# Minibinder design against dihydrofolate reductase

A tryptophan set in a strand marks this binding site on dihydrofolate reductase from Insolitispirillum peregrinum. Around it lie nonpolar side chains, a glycine-rich loop and several acidic residues. The binder is a 70-residue minibinder with three helices. Every structure here is computed, and every statement about binding comes from a prediction of the interface, not from a measurement.

Target sequence: MGGQVILMIATSLDGYIADSAGGVAWLEPFDSEEVGMAAFLAVVDVVVLGRRTYDQLRAMDEPWPYAGKRVEVLTRRPLDDSPPPGVRATGDVQATVRQARQAGRTVWICGGRSVIAPLLAAGLIDEVELYTVPVILGRGIPLWEPGAQRYRWNLLSVEGFRNGLVRSCYQPRNEEQTGFC

Starting binder: SGAARYLRKQLRRLIKKYDLSDDQAKAARKKLEKFLKKLEEQDDDDEGSNFSAPMTLVMMLESFIKRIKQ

The two are predicted to dock like this:
Amino acid sequence: MGGQVILMIATSLDGYIADSAGGVAWLEPFDSEEVGMAAFLAVVDVVVLGRRTYDQLRAMDEPWPYAGKRVEVLTRRPLDDSPPPGVRATGDVQATVRQARQAGRTVWICGGRSVIAPLLAAGLIDEVELYTVPVILGRGIPLWEPGAQRYRWNLLSVEGFRNGLVRSCYQPRNEEQTGFC
Amino acid sequence: SGAARYLRKQLRRLIKKYDLSDDQAKAARKKLEKFLKKLEEQDDDDEGSNFSAPMTLVMMLESFIKRIKQ
Repeated sequence: MGGQVILMIATSLDGYIADSAGGVAWLEPFDSEEVGMAAFLAVVDVVVLGRRTYDQLRAMDEPWPYAGKRVEVLTRRPLDDSPPPGVRATGDVQATVRQARQAGRTVWICGGRSVIAPLLAAGLIDEVELYTVPVILGRGIPLWEPGAQRYRWNLLSVEGFRNGLVRSCYQPRNEEQTGFC
Repeated sequence: SGAARYLRKQLRRLIKKYDLSDDQAKAARKKLEKFLKKLEEQDDDDEGSNFSAPMTLVMMLESFIKRIKQ
């Protein structure tokens, strides 16, 4: 073993990752250099993302931002004719992540909800790096889906930024059963 | 629309950050508007937006700006 599965994501103060229309205008001003995005990407071996995210990045018609990394796209449809090197479709994100983790790879769960939910439910998230944006959306697409099971997490670190953004890092608490065996 | 408003705002920030000339800013705006038009034509999946995609899109736009500034 030895791999690590990291969810790195932003939410509103009230726990949403997007407004009701799927919009992210509330993420202003978010500066990738200030939060160390390049340093984070440097240690990531595998990126897991949803089909909508993949299509959006491809539509930009710019050099692929994850060059040199393996990218797993959760989708039931074929990818386009010429996907960037290292990009694959997967219909089973849990199996994909388990295999990468067992191969000792650092996996970044890029999102969105369709990727996050099954991985959380399967106990496959080793670390959450949460960026809290100082806005209350009131409604939207929640980061955490409602469920009957509770999970406890330990705080690893907290950092504040000039723009009011707060990064908090958590790992699952290893109590009776955290599901990592 | 919400994503379009966000990206246009980020472009204005980047134009200032890199002190783009009027011609360079025009090229960057054209790039963004072409991309936004493509987004309107894409099928909508059952997935919501996430933090990573907007940030990655801004990073890609910034990379384009760095290339035209050189």

At the start, the binder's helix 1 runs past the target's Leu27, Glu28 and Glu33, and helix 2 covers target residues Gln56 to Glu62. The following loop places the binder's Phe51 against the target's Ile9, Ala10, Leu27 and Phe30, while helix 3 lies along the target's Met37, Leu57 and Pro65. Edits always refer to the binder. Each candidate is built on the current lead, initially the starting binder, and compared with it.

## 1. N50P and S52G

The binder's loop residue Asn50 hydrogen-bonds to the target's Thr53 and touches Gly111. Its Ser52, in helix 3, rests on the target's Trp108 and Cys110 and bonds to the Cys110 backbone. Introduce N50P and S52G and the prediction is an improvement in binding, so both enter the current lead.

Pro50 now meets the target's Ile17, Gly52 only grazes the serine's former partners, and the binder's Phe51 reaches the target's Met8. A rigid proline and a compact glycine may help seat the phenylalanine between them, though their contributions cannot be separated.

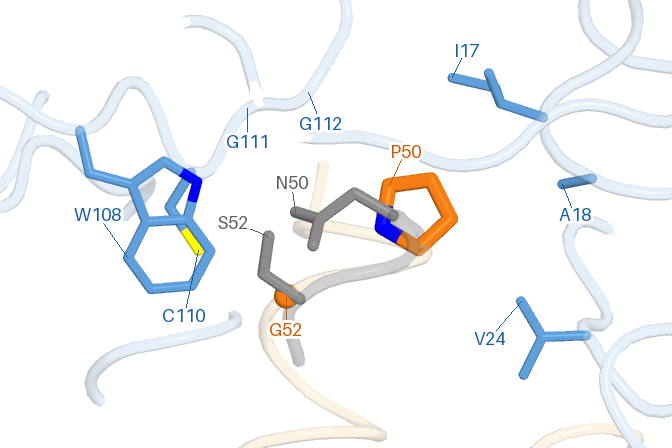
N50P and S52G near the target's Ile17, Trp108 and Cys110, with old side chains in gray, new ones in orange and target residues in blue. Only one of the repeated predictions is pictured each time, with dashes for its possible hydrogen bonds; the text goes by what most predictions agree on, which may be fewer bonds.

## 2. L57I and M59L

In helix 3, the binder's Leu57 contacts the target's Leu57 and Met60, and its Met59 contacts the target's Met37 and Leu41. The predicted effect of L57I and M59L on target engagement is negligible, and the current lead stays.

Ile57 keeps both partners, while Leu59 keeps only the target's Met37. These conservative swaps probably preserve enough nonpolar contact to make little difference.

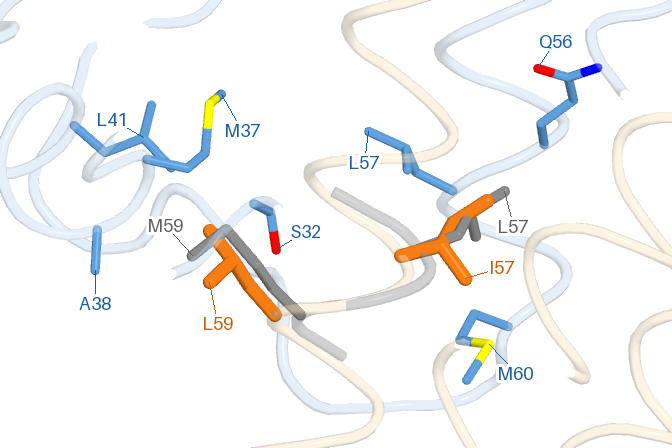
L57I and M59L beside the target's Met37, Leu41, Leu57 and Met60.

## 3. K17R and A53E

The binder's Lys17, in helix 1, forms a salt bridge with the target's Glu33, and its Ala53, in helix 3, sits against the target's Thr53. With K17R and A53E, the binder is predicted to rank below the current lead, and both are dropped.

Arg17 bridges to the target's Asp31 as well as Glu33. Glu53, however, presses against the target's Trp108 and Cys110. The cost of placing a charge in such nonpolar surroundings may outweigh the extra salt bridge.

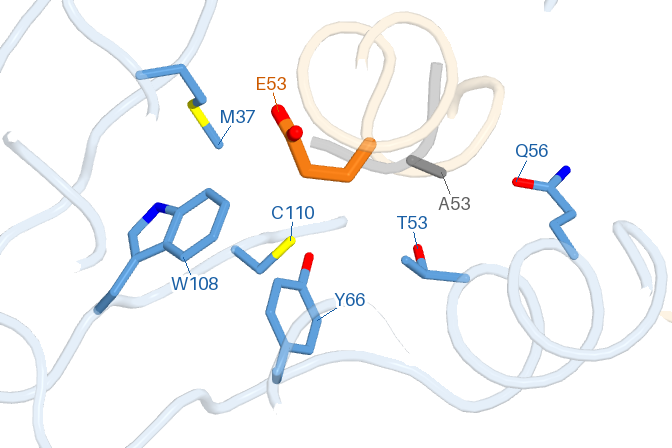
A53E among the target's Thr53, Trp108 and Cys110.

## 4. E47R, S49L and T56I

In the binder's loop, Glu47 hydrogen-bonds to the target backbone at Arg113 and Ser114. Ser49 nestles against the target's Thr53, Cys110 and Gly111, bonding to Thr53 through its own backbone and also to the Cys110 backbone. Thr56, in helix 3, touches the target's Leu57 and Pro65 and bonds to Tyr66. Introducing E47R, S49L and T56I decreases predicted affinity, so none is kept.

Arg47 finds no lasting partner, and Leu49 shifts to the target's Val24. Ile56 adds contact with the target's Met37 and Trp108 but cannot bond to Tyr66. All three positions lose hydrogen bonds, so any could contribute.

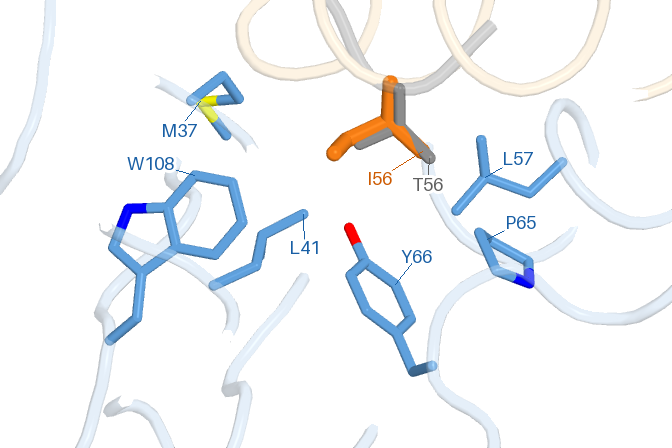
T56I with the target's Met37, Leu57, Pro65, Tyr66 and Trp108.

## 5. G2V and S49F

The binder's Gly2 only brushes target residues Gly23 to Ala25, while its Ser49 holds the target's Thr53 and Cys110. Given G2V and S49F, the model expects diminished binding, and the current lead stands.

Val2 settles on the target's Asp19, Gly23 and Val24. Phe49 lies on the target's Gln56 and makes neither of the serine's bonds, which suggests that the ring does not fit the serine's niche.

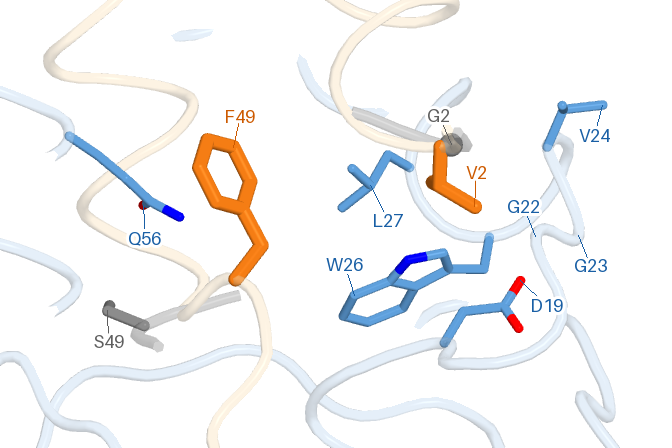
G2V and S49F near the target's Asp19, Gly23, Val24 and Gln56, with the old binder laid onto the new pose.

## 6. D46G

The binder's loop residue Asp46 makes only glancing contact with the target's Arg51 and Arg52. Introduce D46G and predicted binding hardly shifts, leaving the current lead in place.

Gly46 just skims the target's Ile141. The aspartate formed no salt bridge, so there was probably little to lose.

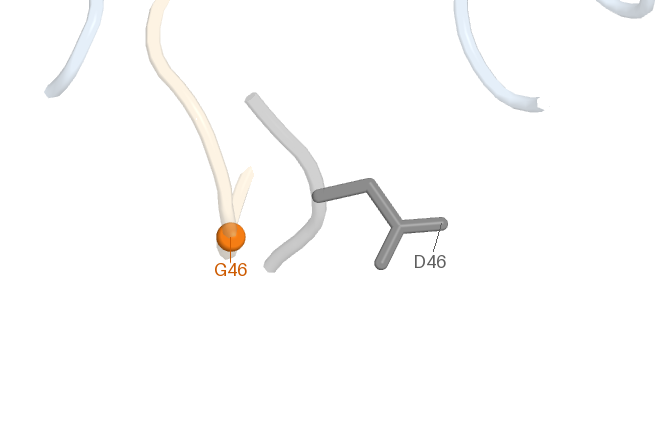
D46G with the old binder laid onto the new pose and no target residue close enough to draw.

## 7. Q10E

The binder's Gln10, in helix 1, scarcely reaches the target's Glu28 and Phe30. The computed effect of Q10E is better target engagement, and this candidate becomes the current lead.

Glu10 hydrogen-bonds to both the side chain and backbone of the target's Ser32. The binder's Tyr6 and Lys9 also gain bonds to the target backbone at Phe30. A carboxylate is a strong hydrogen-bond acceptor, and this network apparently outweighs the like charge of the target's nearby Asp31.

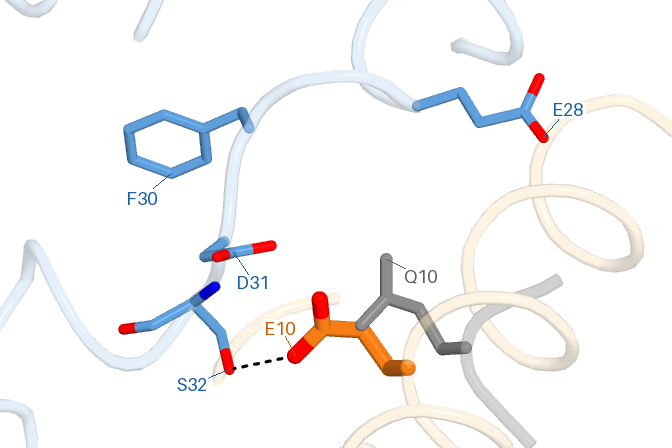
Q10E beside the target's Glu28, Phe30, Asp31 and Ser32.

## 8. R5Y and G52L

The binder's Arg5 forms a salt bridge with the target's Glu28, and its Gly52 lies just off the target's Trp108 and Cys110. With R5Y and G52L, the binder is expected to rank far below the current lead, and both are discarded.

The pose shifts. Tyr5 has no stable contact, Leu52 ends up by the target's Gln56 and Gly112, and helix 1 loses its bonds to the target's Phe30 backbone. Leucine may be too large for the space beside the tryptophan, though the lost salt bridge could also matter.

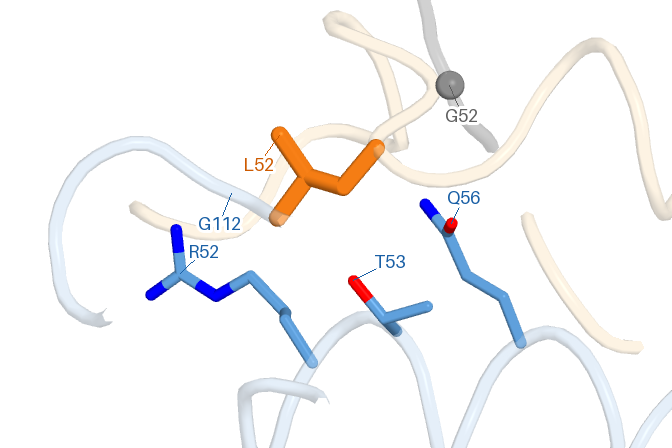
G52L near the target's Gln56 and Gly112, with the old binder laid onto the new pose.

## 9. E47Q and F64L

In the current lead, the binder's Glu47 only grazes the target's Arg52, Gly112 and Arg113. Its Phe64, in helix 3, leans on the target's Glu62. Introducing E47Q and F64L sharply decreases modelled affinity, so neither is retained.

Gln47 bonds to the target's Arg52 and Leu64 still reaches its Glu62, so local contacts do not explain the drop. Farther away, helix 1 loses hydrogen bonds to the target's Phe30 and Ser32.

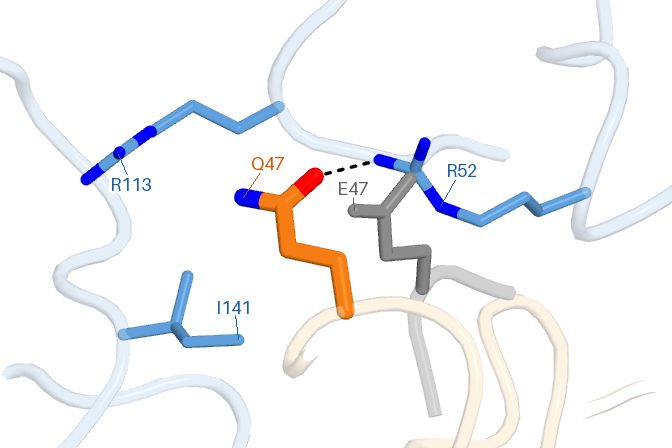
E47Q near the target's Arg52, Arg113 and Ile141.

## 10. K16R, D46G and M59Y

The binder's Lys16 and Asp46 have no consistent target contact here, while its Met59 touches the target's Met37 and Leu41. Given K16R, D46G and M59Y, the model expects improved binding, and all three join the current lead.

Tyr59 keeps both partners and adds the target's Ala38 and Pro65. Arg16 stays clear of the target, and Gly46 only brushes its Arg52. Broader coverage of a nonpolar patch by the ring is the likeliest explanation, but M59Y is not tested alone.

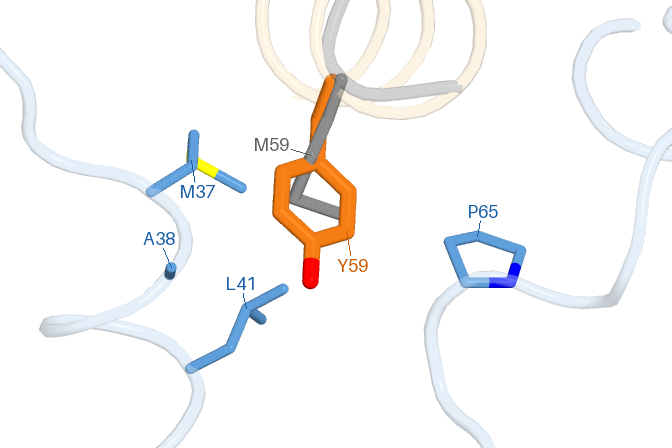
M59Y against the target's Met37, Ala38, Leu41 and Pro65.

## 11. S49V

The binder's Ser49 still lies against the target's Gly111 and bonds to Thr53 and Cys110. Introduce S49V and the result is a steep decline in predicted binding, so serine stays.

Val49 touches only the target's Val24, and the binder's Pro50 leaves the target's Ile17. This single edit points to a need for a small polar residue here, consistent with the leucine and phenylalanine candidates.

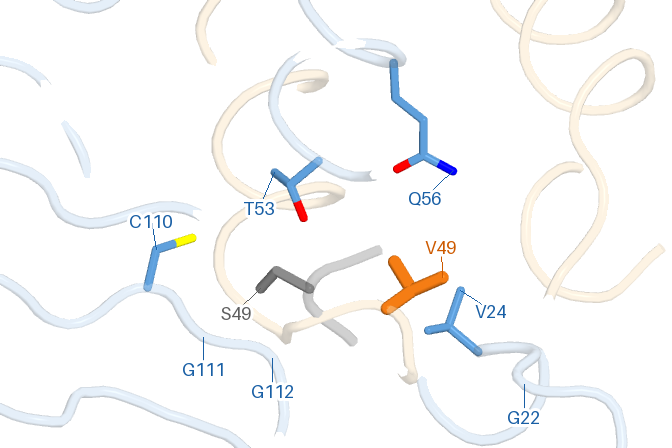
S49V with the target's Val24, Thr53, Cys110 and Gly111.

## 12. Y18H

The binder's Tyr18, in helix 1, has no persistent target partner. With Y18H, predicted target engagement is comparable to that of the current lead, which is kept.

His18 also stays off the target, so this position probably contributes little to the interface.

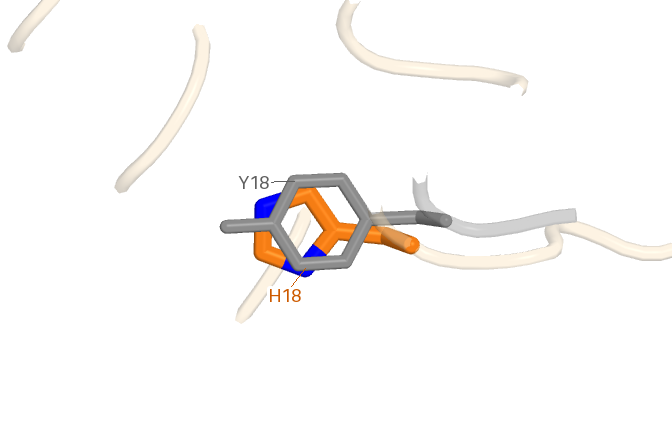
Y18H, with no target residue close enough to draw.

## 13. Q42L and S49V

The binder's loop residue Gln42 lightly touches the target's Asp55 and Ala59, and its Ser49 bonds to the target's Thr53 and Cys110. With Q42L and S49V, the binder is predicted to rank below the current lead, and neither is adopted.

Leu42 lies on the target's Asp55 and Gln56. Val49 trades the serine's contacts for a backbone-to-backbone bond with the target's Gly22. The decline is milder than with S49V alone, hinting that Leu42 offsets part of the cost.

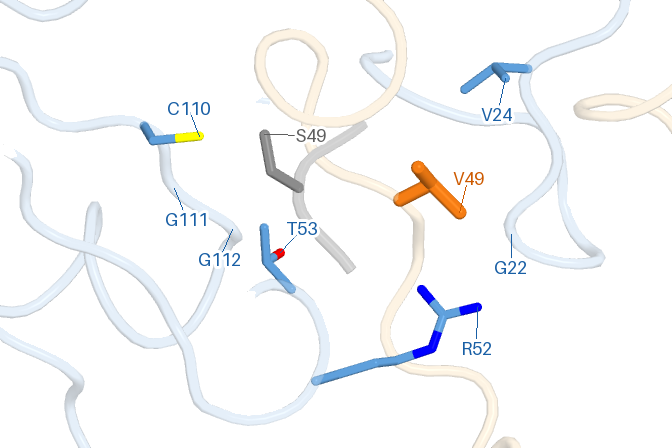
S49V near the target's Gly22, Thr53 and Cys110.

## 14. E33D, Q42L and S49V

The binder's Glu33, in helix 2, makes no regular target contact. Its Gln42 skims the target's Asp55 and Ala59, and its Ser49 holds the target's Thr53 and Cys110. Introducing E33D, Q42L and S49V decreases computed affinity, and the current lead remains.

The binder's Asp33 has no partner, Leu42 again meets the target's Asp55 and Gln56, and Val49 sits by the target's Gly22 and Val24. Loss of the serine's bonds is again the probable cause.

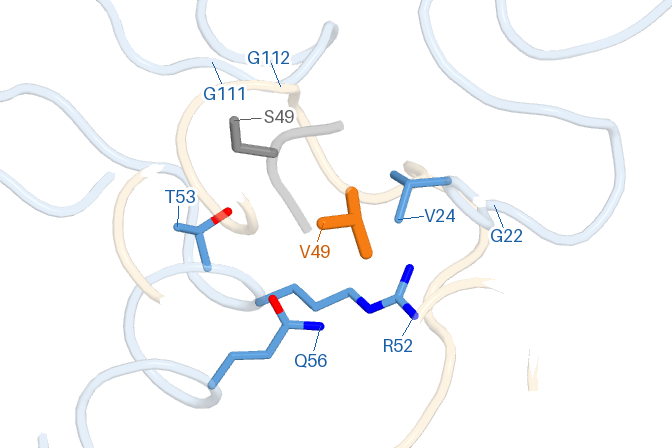
S49V beside the target's Gly22, Val24 and Thr53.

## 15. D44K

The binder's loop residue Asp44 forms a salt bridge with the target's Arg52. Given D44K, the model expects diminished binding, so aspartate stays.

Lys44 finds no steady partner, and the binder's Lys31 and Lys38 lose bonds to the target backbone at Met60 and Ala59. Reversing the charge probably turns attraction to the arginine into repulsion.

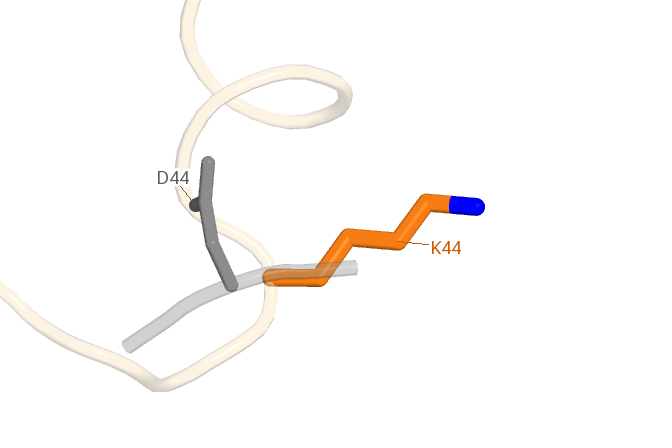
D44K with the old binder laid onto the new pose and no target residue near enough to draw.

## 16. M55Y

The binder's Met55, in helix 3, fits among the target's Phe30, Ser32, Val35 and Met37. Introduce M55Y and predicted binding falls heavily, leaving the current lead unchanged.

Tyr55 retains only the target's Val35 and Met37, and the binder's Ser49 loses both of its hydrogen bonds. A rigid ring seems unable to follow a space that flexible methionine fills, and it may displace the neighboring loop.

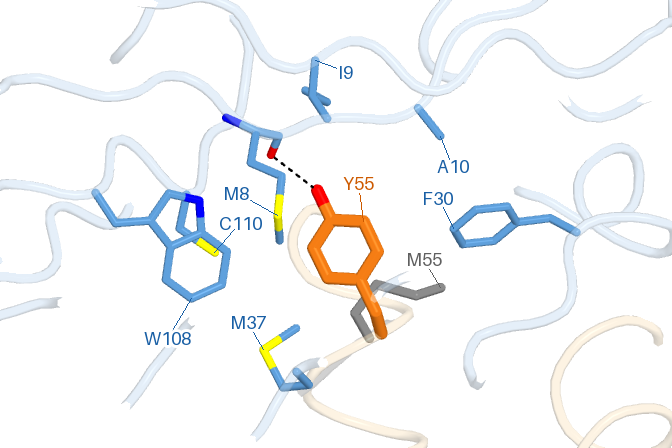
M55Y among the target's Met8, Phe30, Met37 and Trp108.

## 17. F35L and L61V

The binder's Phe35, in helix 2, covers the target's Ala59 and Met60, and its Leu61, in helix 3, touches that same methionine. The predicted effect of F35L and L61V is greatly reduced target engagement, and both are set aside.

Leu35 contacts the target's Met60 and Glu62, while Val61 no longer reaches the target. Shrinking both side chains probably loosens the cover over the target's Met60, though their shares are unknown.

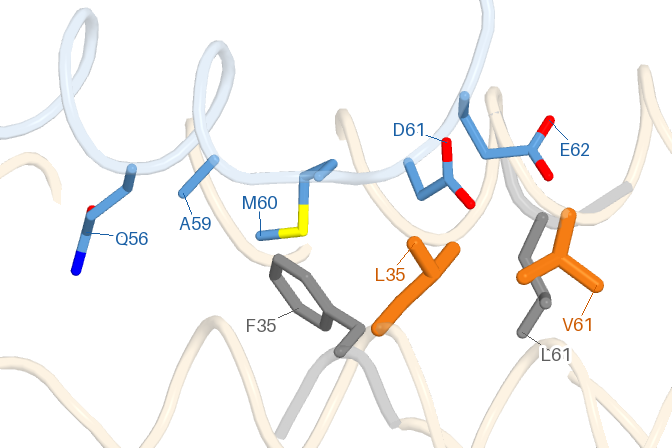
F35L and L61V around the target's Ala59, Met60 and Glu62.

## The resulting design

The best design overall is candidate 10, carrying Q10E, K16R, D46G, N50P, S52G and M59Y. It is predicted to bind far better than the starting binder, and its interface is modelled with confidence.

Final binder: SGAARYLRKELRRLIRKYDLSDDQAKAARKKLEKFLKKLEEQDDDGEGSPFGAPMTLVYMLESFIKRIKQ

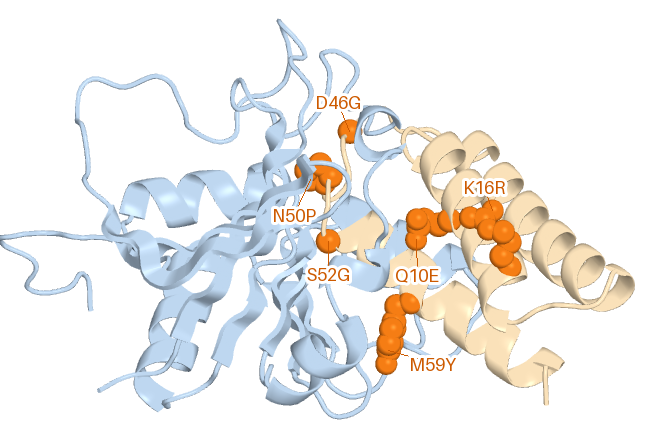
The whole final complex, with the target in pale blue, the binder in pale orange and side chains that differ from the start as orange spheres.

## What the target wants

In the binder's loop, the predictions favor serine at 49, bonded to the target's Thr53 and Cys110, and an acid at 44 facing the target's Arg52. Pro50 and Gly52 are favored as a pair around Phe51, which is never edited but lies deep among the target's Met8, Ile9, Ala10, Phe30, Val35 and Tyr131.

Along the helices, they favor glutamate at binder position 10 for the target's Ser32, flexible methionine at 55, probably an aromatic ring at 59, and large nonpolar side chains at 35 and 61 over the target's Met60. Binder positions 18 and 46 tolerate the edits tried.

The clearest things to avoid, by these predictions, are a larger hydrophobic residue at binder position 49, lysine at 44 and tyrosine at 55. Bulk at 52 and a charge at 53, both near the target's Trp108, also look unfavorable, although that evidence comes only from combined edits.